# Editing a nanobody against SepF

The target is the cell division protein SepF from a Micrarchaeota archaeon.

Target sequence: MGLLDKIFGKSEKSESPDLSDIMESEGDVVNPPADFYVKRVDLRNEGDGDLAVKELVEKNIIILNVLPLTKQPNRLKGIIAKLKNHATKTNGDIALLSQSMILLTPANVKIVKTKKKQSGTVIS

Starting nanobody, numbered sequentially along the chain: EVQLVESGGRLVRTGGSLRLSCAASGRTSSLIMMGWFRQAPGKEREVVAAINVIVDLTWHADFVKGRFTISRDNAKNTVYLQMNSLKPEDTAVYYCAAIPKDNDSGIPDYWGQGTQVTVSS

Co-folded model of the target and the binder:
Amino acid sequence: MGLLDKIFGKSEKSESPDLSDIMESEGDVVNPPADFYVKRVDLRNEGDGDLAVKELVEKNIIILNVLPLTKQPNRLKGIIAKLKNHATKTNGDIALLSQSMILLTPANVKIVKTKKKQSGTVIS
Amino acid sequence: EVQLVESGGRLVRTGGSLRLSCAASGRTSSLIMMGWFRQAPGKEREVVAAINVIVDLTWHADFVKGRFTISRDNAKNTVYLQMNSLKPEDTAVYYCAAIPKDNDSGIPDYWGQGTQVTVSS
Repeated sequence: MGLLDKIFGKSEKSESPDLSDIMESEGDVVNPPADFYVKRVDLRNEGDGDLAVKELVEKNIIILNVLPLTKQPNRLKGIIAKLKNHATKTNGDIALLSQSMILLTPANVKIVKTKKKQSGTVIS
Repeated sequence: EVQLVESGGRLVRTGGSLRLSCAASGRTSSLIMMGWFRQAPGKEREVVAAINVIVDLTWHADFVKGRFTISRDNAKNTVYLQMNSLKPEDTAVYYCAAIPKDNDSGIPDYWGQGTQVTVSS
């Protein structure tokens, strides 16, 4: 515990540079080159749903945390309905990863949900 | 404070179909997930399918291979398991289970008493 306390104490702002500068610096960081990215979105409001759509249009994969809105179920249901509709219209996909985490994929990217492996069945 | 009651388990022939129901009552607005588990004699209990009851997204275990489908009646706090192309290895006690919103572990807090499914030749 003592070593972890020193490490976490430094993480608890042991007089390091301004935390807001570090967080803003992360906002300025250019992502490494890739064909597409996987990004996490914490869903706090409709604007975060709009952000998720923007990222999907840009061909990125979204891991959506719905926990912030679980106590506002009608609001959450409305946002997820729009995301389901977007996935259908773009031939993307949406699937549950856990009780509060949802995977969203962009156009023409499908999530493998179940493989059919039975005796006598052709396996693709 | 949530009660789960399963129904629909019975004897069916190989290749047959069966629909299980799980009625939830009590503080059902506290729930985030409901699902089906099964336990065959001498085996560990295993998850079959799950549904997020707020957004109706589903998950199915690979071993049901598109043969089973979980669904929910939005108005009645009832979750179903449609079981098609049944095999003898599907013989088990099927349990309904539920997870409340404040459960971070993912281990269900609420369980039904189970319903027996028997698949014969």

All structures and outcomes here come from computation, and none has been checked in the laboratory.

## Mutant 1: leucine 57 to methionine

What happens when a branched side chain in the binder's CDR2 becomes longer and more flexible?

Prediction: The mutant ranks worse than its parent, the starting design. Leu57 sits among the target's Lys84, Ile94, Leu96 and Ile102. Methionine is also hydrophobic, so leucine's shape may be what suits this patch. The mutant cannot be placed reliably on the target, leaving its contacts unknown.

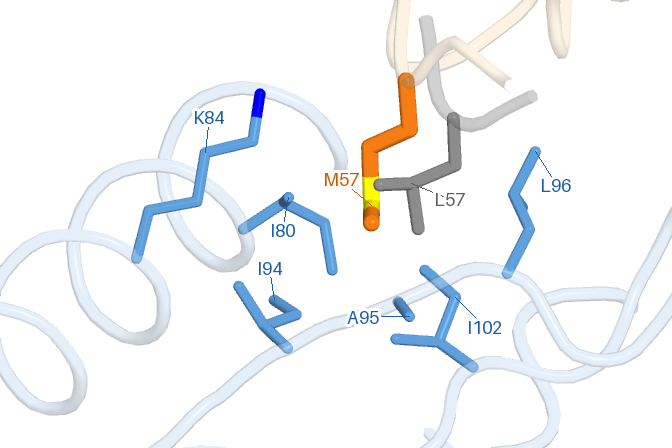
Leucine 57 to methionine, with the old side chain gray, the new one orange, and target residues including Lys84, Ile94, Leu96 and Ile102 blue. Throughout, dashed lines are the polar contacts of just the one model drawn; the text counts only contacts that most of the models share.

## Mutant 2: valine 55 to tyrosine, glycine 106 to histidine

How does the binder fare with new rings in CDR2 and CDR3?

Prediction: The pair is a predicted loss. Val55 rests against the target's Leu76 and Ile80 and hydrogen-bonds through its backbone to Lys84, while the binder's Gly106 grazes target Gln99. Either ring might crowd the interface, but no dependable structure emerges to show this.

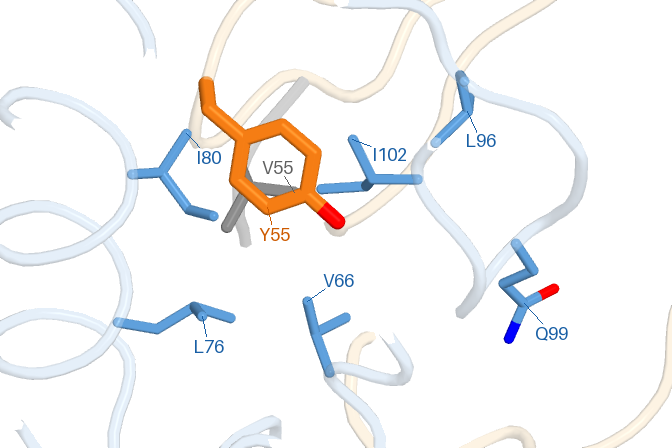
Valine 55 to tyrosine, near target Leu76, Ile80 and Leu96.

## Mutant 3: leucine 57 to phenylalanine, lysine 101 to histidine

What if the rings go at two other CDR2 and CDR3 positions?

Prediction: This mutant ranks worse. Phenylalanine may be too bulky for Leu57's site, and histidine may not reproduce Lys101's hydrogen bond to the backbone of target Thr70. With the binding geometry uncertain, neither edit can be singled out.

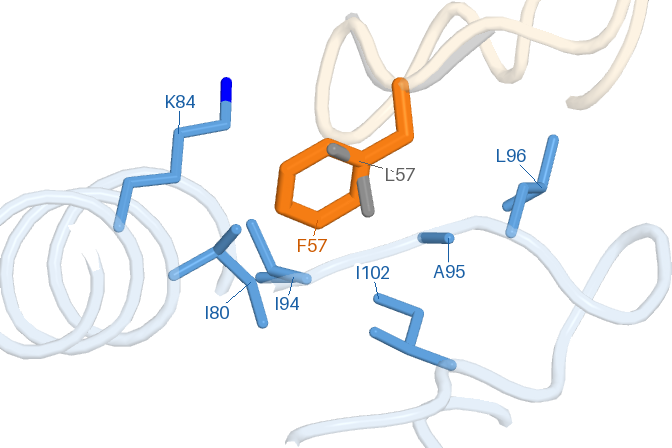
Leucine 57 to phenylalanine, overlaid on the parent's pose, with target Lys84, Ile94, Leu96 and Ile102.

## Mutant 4: leucine 57 to tyrosine, aspartate 104 to valine

What follows from adding a polar aromatic to CDR2 and removing a charge from CDR3?

Prediction: A loss is predicted. Asp104 only brushes target Gln99, whereas Leu57 has close hydrophobic neighbours on the target. That makes tyrosine a plausible cause, although the edits come together and their contacts are unresolved.

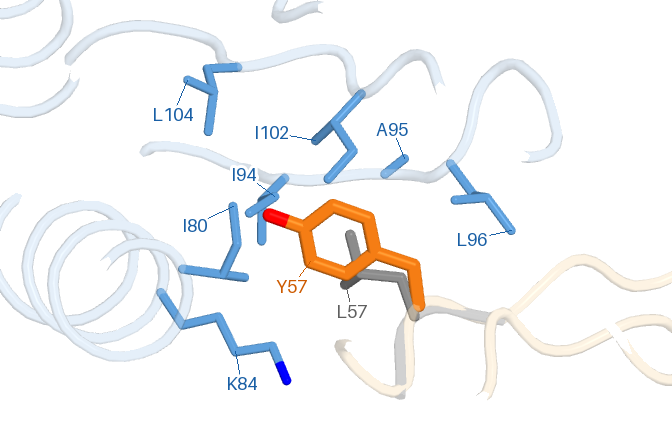
Leucine 57 to tyrosine, overlaid on the parent's pose, with target Ile94, Leu96 and Ile102.

## Mutant 5: leucine 57 to threonine, isoleucine 99 to leucine

How does a small polar residue in CDR2 combine with a conservative swap in CDR3?

Prediction: The combination ranks worse. The binder's Ile99 has little contact with target Gln99. Threonine may cover less of the hydrophobic patch than Leu57 does, but there is no trustworthy pose to confirm it.

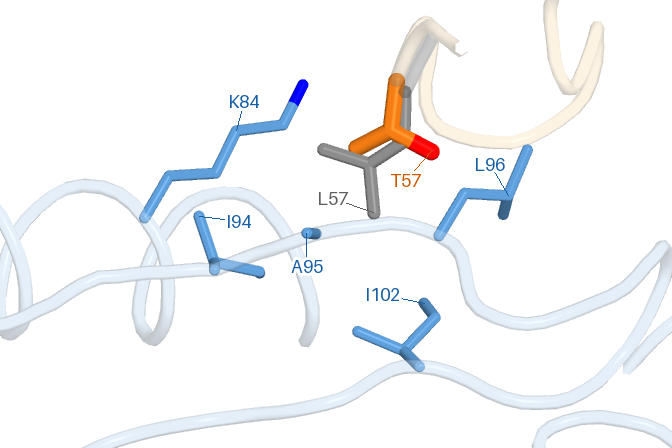
Leucine 57 to threonine, overlaid on the parent's pose, with target Lys84, Ile94, Leu96 and Ile102.

## Mutant 6: methionine 33 to threonine, lysine 101 to leucine

What comes of shortening a CDR1 side chain and making a CDR3 position hydrophobic?

Prediction: The result is a predicted loss. Met33 lies against target Leu96 and Gln99, which threonine may struggle to reach. Leucine's side chain cannot hydrogen-bond to target Thr70. Either change could matter, and the mutant's placement is uncertain.

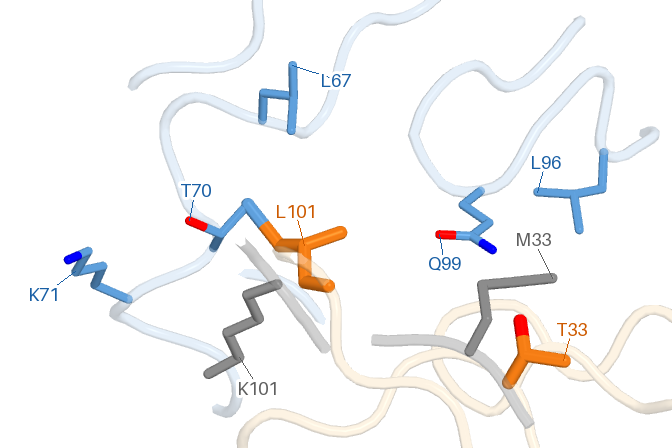
Methionine 33 to threonine and lysine 101 to leucine, with target Thr70, Lys71, Leu96 and Gln99.

## Mutant 7: asparagine 52 to isoleucine, lysine 101 to asparagine

What happens when CDR2 gives up an amide and CDR3 acquires one?

Prediction: This pair ranks worse, so the starting design remains the parent. Asn52 and Lys101 hydrogen-bond to the target backbone at Gln99 and Thr70, respectively. Isoleucine has no polar group and asparagine is shorter than lysine, so both bonds may be at risk. The new contacts cannot be assigned.

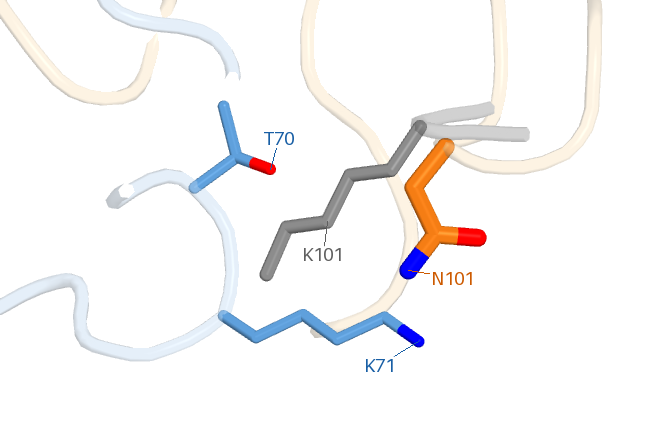
Lysine 101 to asparagine, overlaid on the parent's pose, with target Thr70 and Lys71.

## Mutant 8: asparagine 52 to histidine

How does a polar ring compare with the amide at this CDR2 position?

Prediction: Histidine ranks better, and this mutant becomes the parent. His52 keeps asparagine's contact with target Leu96 and its hydrogen bond to the Gln99 backbone, and it also nestles against Gln99. The ring probably helps by adding surface while preserving the bond. The binder shifts, and its Ile54 loses contact with target Thr70.

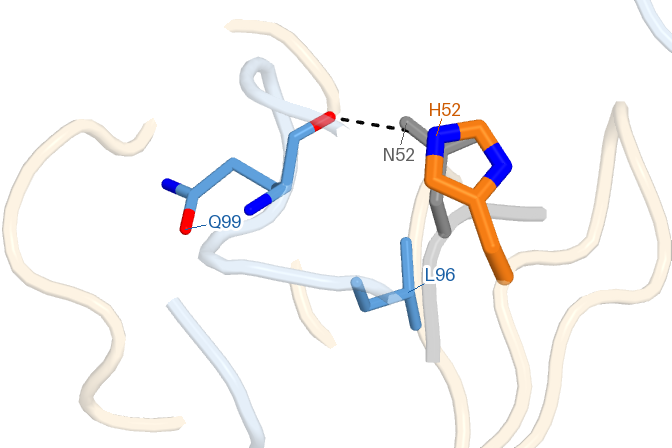
Asparagine 52 to histidine, with target Leu96 and Gln99.

## Mutant 9: histidine 52 to arginine, serine 105 to arginine

What do long, positively charged side chains do in CDR2 and CDR3?

Prediction: They bring a large predicted loss. Arginine may be too long for His52's place beside target Leu96 and Gln99. Ser105 only skims that glutamine, but added bulk there could also interfere. No reliable complex is available to decide.

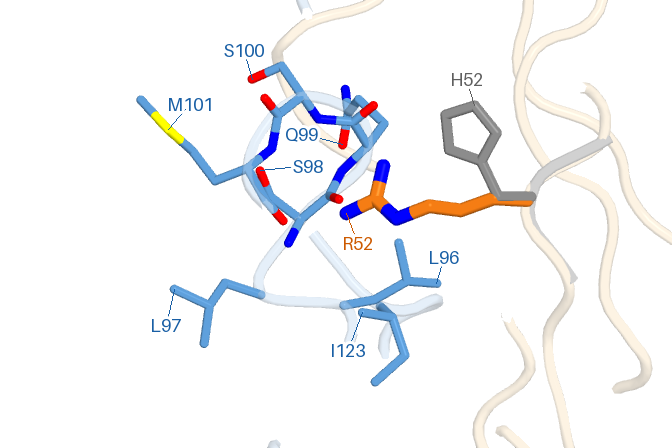
Histidine 52 to arginine, overlaid on the parent's pose, with target Leu96, Leu97 and Gln99.

## Mutant 10: histidine 52 to asparagine, serine 105 to leucine

What if the original asparagine returns alongside a hydrophobic residue in CDR3?

Prediction: The mutant ranks far worse than the parent. Reverting presumably gives up histidine's extra contact with target Gln99, though the geometry is unresolved. This drop exceeds the earlier gain from histidine, suggesting that the binder's Leu105 also carries a cost.

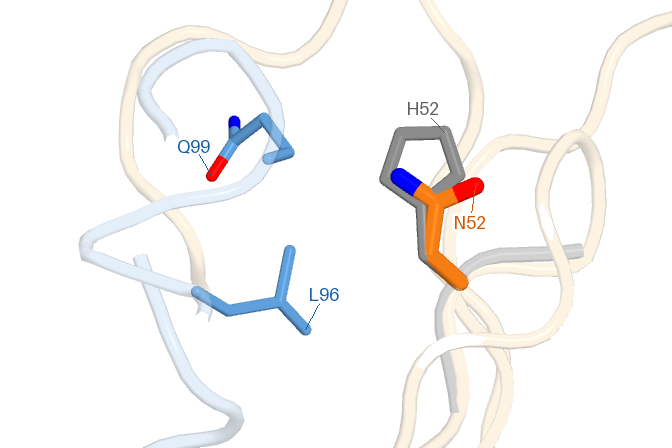
Histidine 52 to asparagine, overlaid on the parent's pose, with target Leu96 and Gln99.

## Mutant 11: valine 55 to lysine, aspartate 104 to glycine

How does a positive charge in CDR2 pair with a more flexible CDR3?

Prediction: The predicted loss is large. Lysine would bring charge to Val55's hydrophobic site at target Leu76 and Ile80, close to the like-charged Lys84. Glycine might loosen the binder's loop where Asp104 grazes target Gln99. Both explanations are inferences, as no convincing pose emerges.

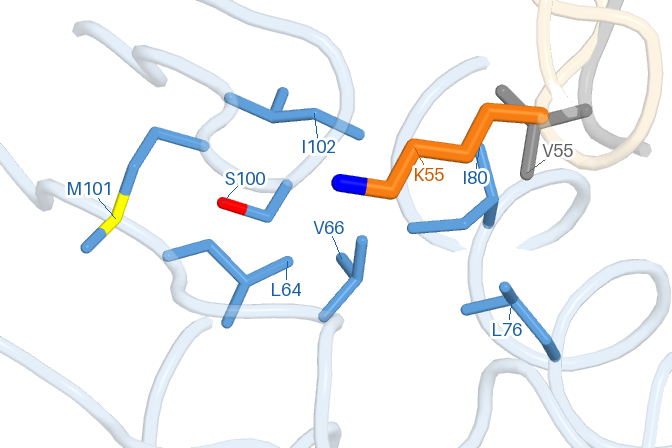
Valine 55 to lysine, overlaid on the parent's pose, with target Leu76, Ile80 and Ile102.

## Mutant 12: isoleucine 99 to threonine, glycine 106 to alanine

What is the effect of two modest changes within CDR3?

Prediction: The ranking is about the same, and the parent stays. Thr99 brushes target Gln99 where isoleucine has no steady partner, while Ala106 gives up glycine's faint contacts with target Gln99 and Ser124. The binder shifts and loses Lys101's hydrogen bond to target Thr70, suggesting that this bond is dispensable.

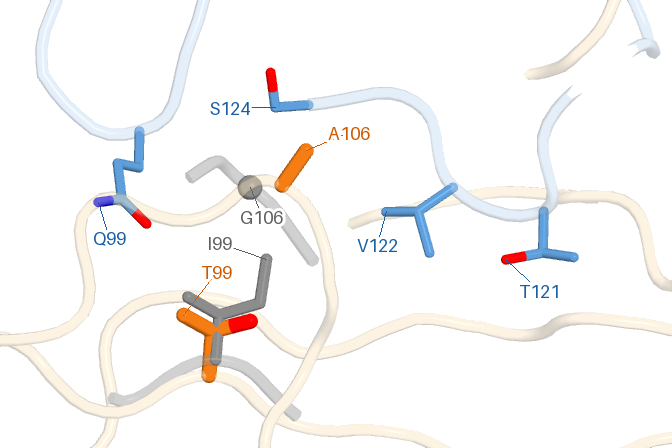
Isoleucine 99 to threonine and glycine 106 to alanine, with target Gln99 and Ser124.

## Mutant 13: isoleucine 32 to lysine, lysine 101 to isoleucine

What happens when CDR1 and CDR3 trade a hydrophobic residue and a charged one?

Prediction: The exchange is a large predicted gain, and both edits enter the parent. Ile32's contacts with target Thr70 and Gln99 give way to a hydrogen bond from Lys32 to that glutamine. Ile101 lies against target Thr70 and Lys71, replacing lysine's bond to the Thr70 backbone.

Each side chain may suit its surroundings better, with a donor beside glutamine and a nonpolar surface against the carbons of threonine and lysine. Neither can take sole credit. As the pose shifts, His52 loses its close packing with target Gln99, Asn103 its backbone bond to the same residue, and Asp62 its contact with target Thr114.

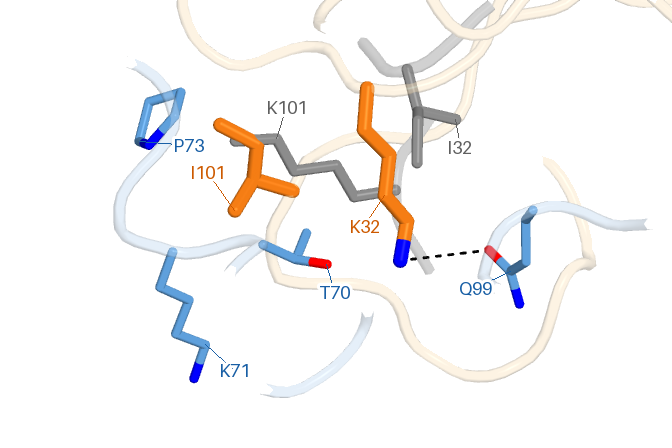
Isoleucine 32 to lysine and lysine 101 to isoleucine, with target Thr70, Lys71 and Gln99.

## Mutant 14: histidine 52 to lysine, leucine 57 to tyrosine

How does CDR2 respond to a flexible cation and a large aromatic together?

Prediction: This mutant ranks far worse. The edits replace His52, which bonds to the target's Gln99 backbone, and Leu57, which meets the hydrophobic patch around target Ile94. Both fits may suffer, but the new arrangement is too uncertain to interpret.

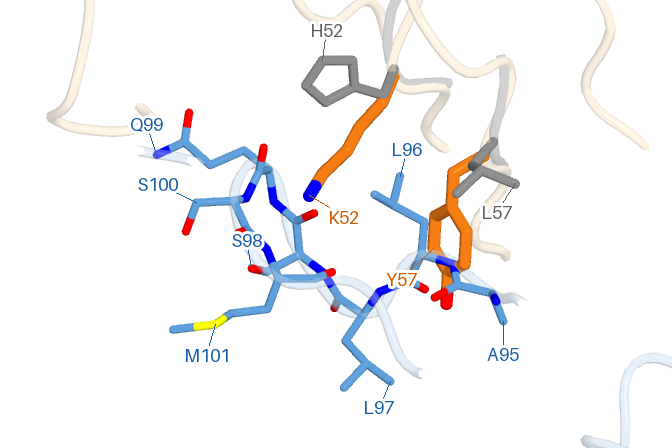
Histidine 52 to lysine and leucine 57 to tyrosine, overlaid on the parent's pose, with target Ala95, Leu96 and Gln99.

## Mutant 15: threonine 58 to proline, isoleucine 99 to asparagine

What comes of a constrained backbone in CDR2 and an amide in CDR3?

Prediction: The pair ranks better and is carried forward. Pro58, like threonine, only grazes target Leu96. Asn99 meets target Phe8, whereas isoleucine lightly touches target Gln99. In the shifted pose, the binder's Met33 also reaches Phe8, and framework Phe37 meets target Leu4 and Phe8, while Leu57 loses target Leu96.

Covering the target's hydrophobic N-terminal helix may explain the gain. Proline could help by stiffening CDR2, but the two contributions cannot be separated.

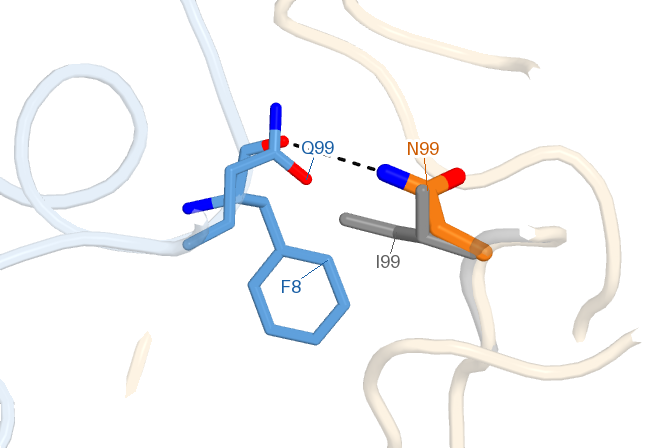
Isoleucine 99 to asparagine, with the old binder overlaid on the new pose beside target Phe8 and Gln99.

## Mutant 16: glycine 106 to serine

What does a small hydroxyl side chain do at this CDR3 position?

Prediction: The ranking is essentially unchanged, so the parent is kept. Glycine skims target Leu4, Phe8, Gly9 and Lys10, while serine settles against Lys10. The binder's Trp59 gains target Leu3, but Met33 loses target Phe8. These changes may offset each other.

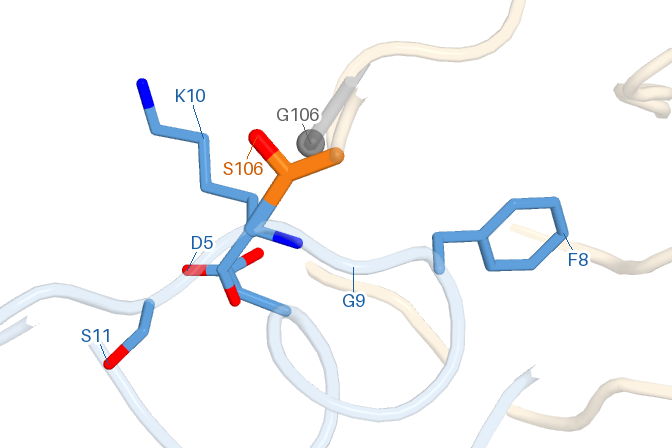
Glycine 106 to serine, with target Phe8, Gly9 and Lys10.

## Mutant 17: isoleucine 54 to methionine

How does a longer, unbranched side chain fare at this CDR2 position?

Prediction: It is a predicted loss. Met54 keeps isoleucine's contacts with target Pro73 and Leu76 and adds Thr70. Elsewhere, the binder's Phe37 loses target Leu4, and its Ala50 loses target Ile7. Reduced contact with the N-terminal helix may outweigh the local addition.

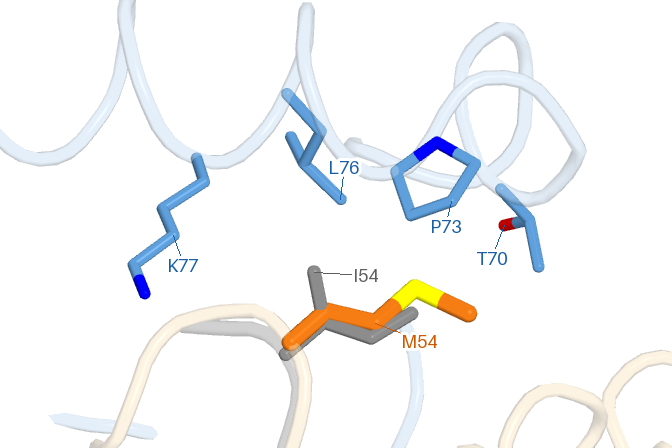
Isoleucine 54 to methionine, with target Thr70, Pro73 and Leu76.

## The final design

Mutant 15 is the best overall and ranks far better than the start, with a confidently predicted interface. It carries isoleucine 32 to lysine, asparagine 52 to histidine, threonine 58 to proline, isoleucine 99 to asparagine and lysine 101 to isoleucine.

Final sequence: EVQLVESGGRLVRTGGSLRLSCAASGRTSSLKMMGWFRQAPGKEREVVAAIHVIVDLPWHADFVKGRFTISRDNAKNTVYLQMNSLKPEDTAVYYCAANPIDNDSGIPDYWGQGTQVTVSS

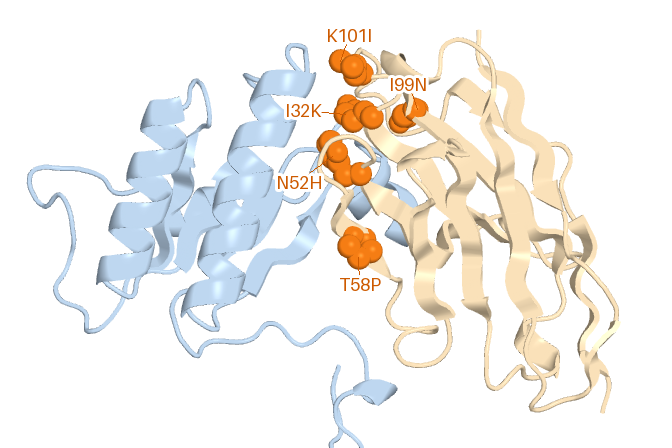
The final complex, with the target pale blue, the binder pale orange and side chains that differ from the start as orange spheres.

## What SepF wants from a binder

The predictions favor branched hydrophobic residues in CDR2: Ile54 against target Pro73 and Leu76, Val55 against target Leu76 and Ile80, and Leu57 against target Lys84, Ile94 and Ile102. Around target Gln99 they favor hydrogen-bond donors, namely His52 and Lys32. The latter is supported only together with nonpolar Ile101, beside target Thr70 and Lys71.

They also favor covering the target's Leu4, Ile7 and Phe8 with a largely nonpolar surface, formed by the binder's Met33, Phe37, Val47, Ala50, Trp59 and Pro108 in the design that pairs Pro58 with Asn99.

The predictions argue against methionine at binder positions 54 and 57. More tentatively, because the evidence comes from paired edits, they discourage aromatics or threonine at 57, tyrosine or lysine at 55, and isoleucine, arginine or lysine at 52.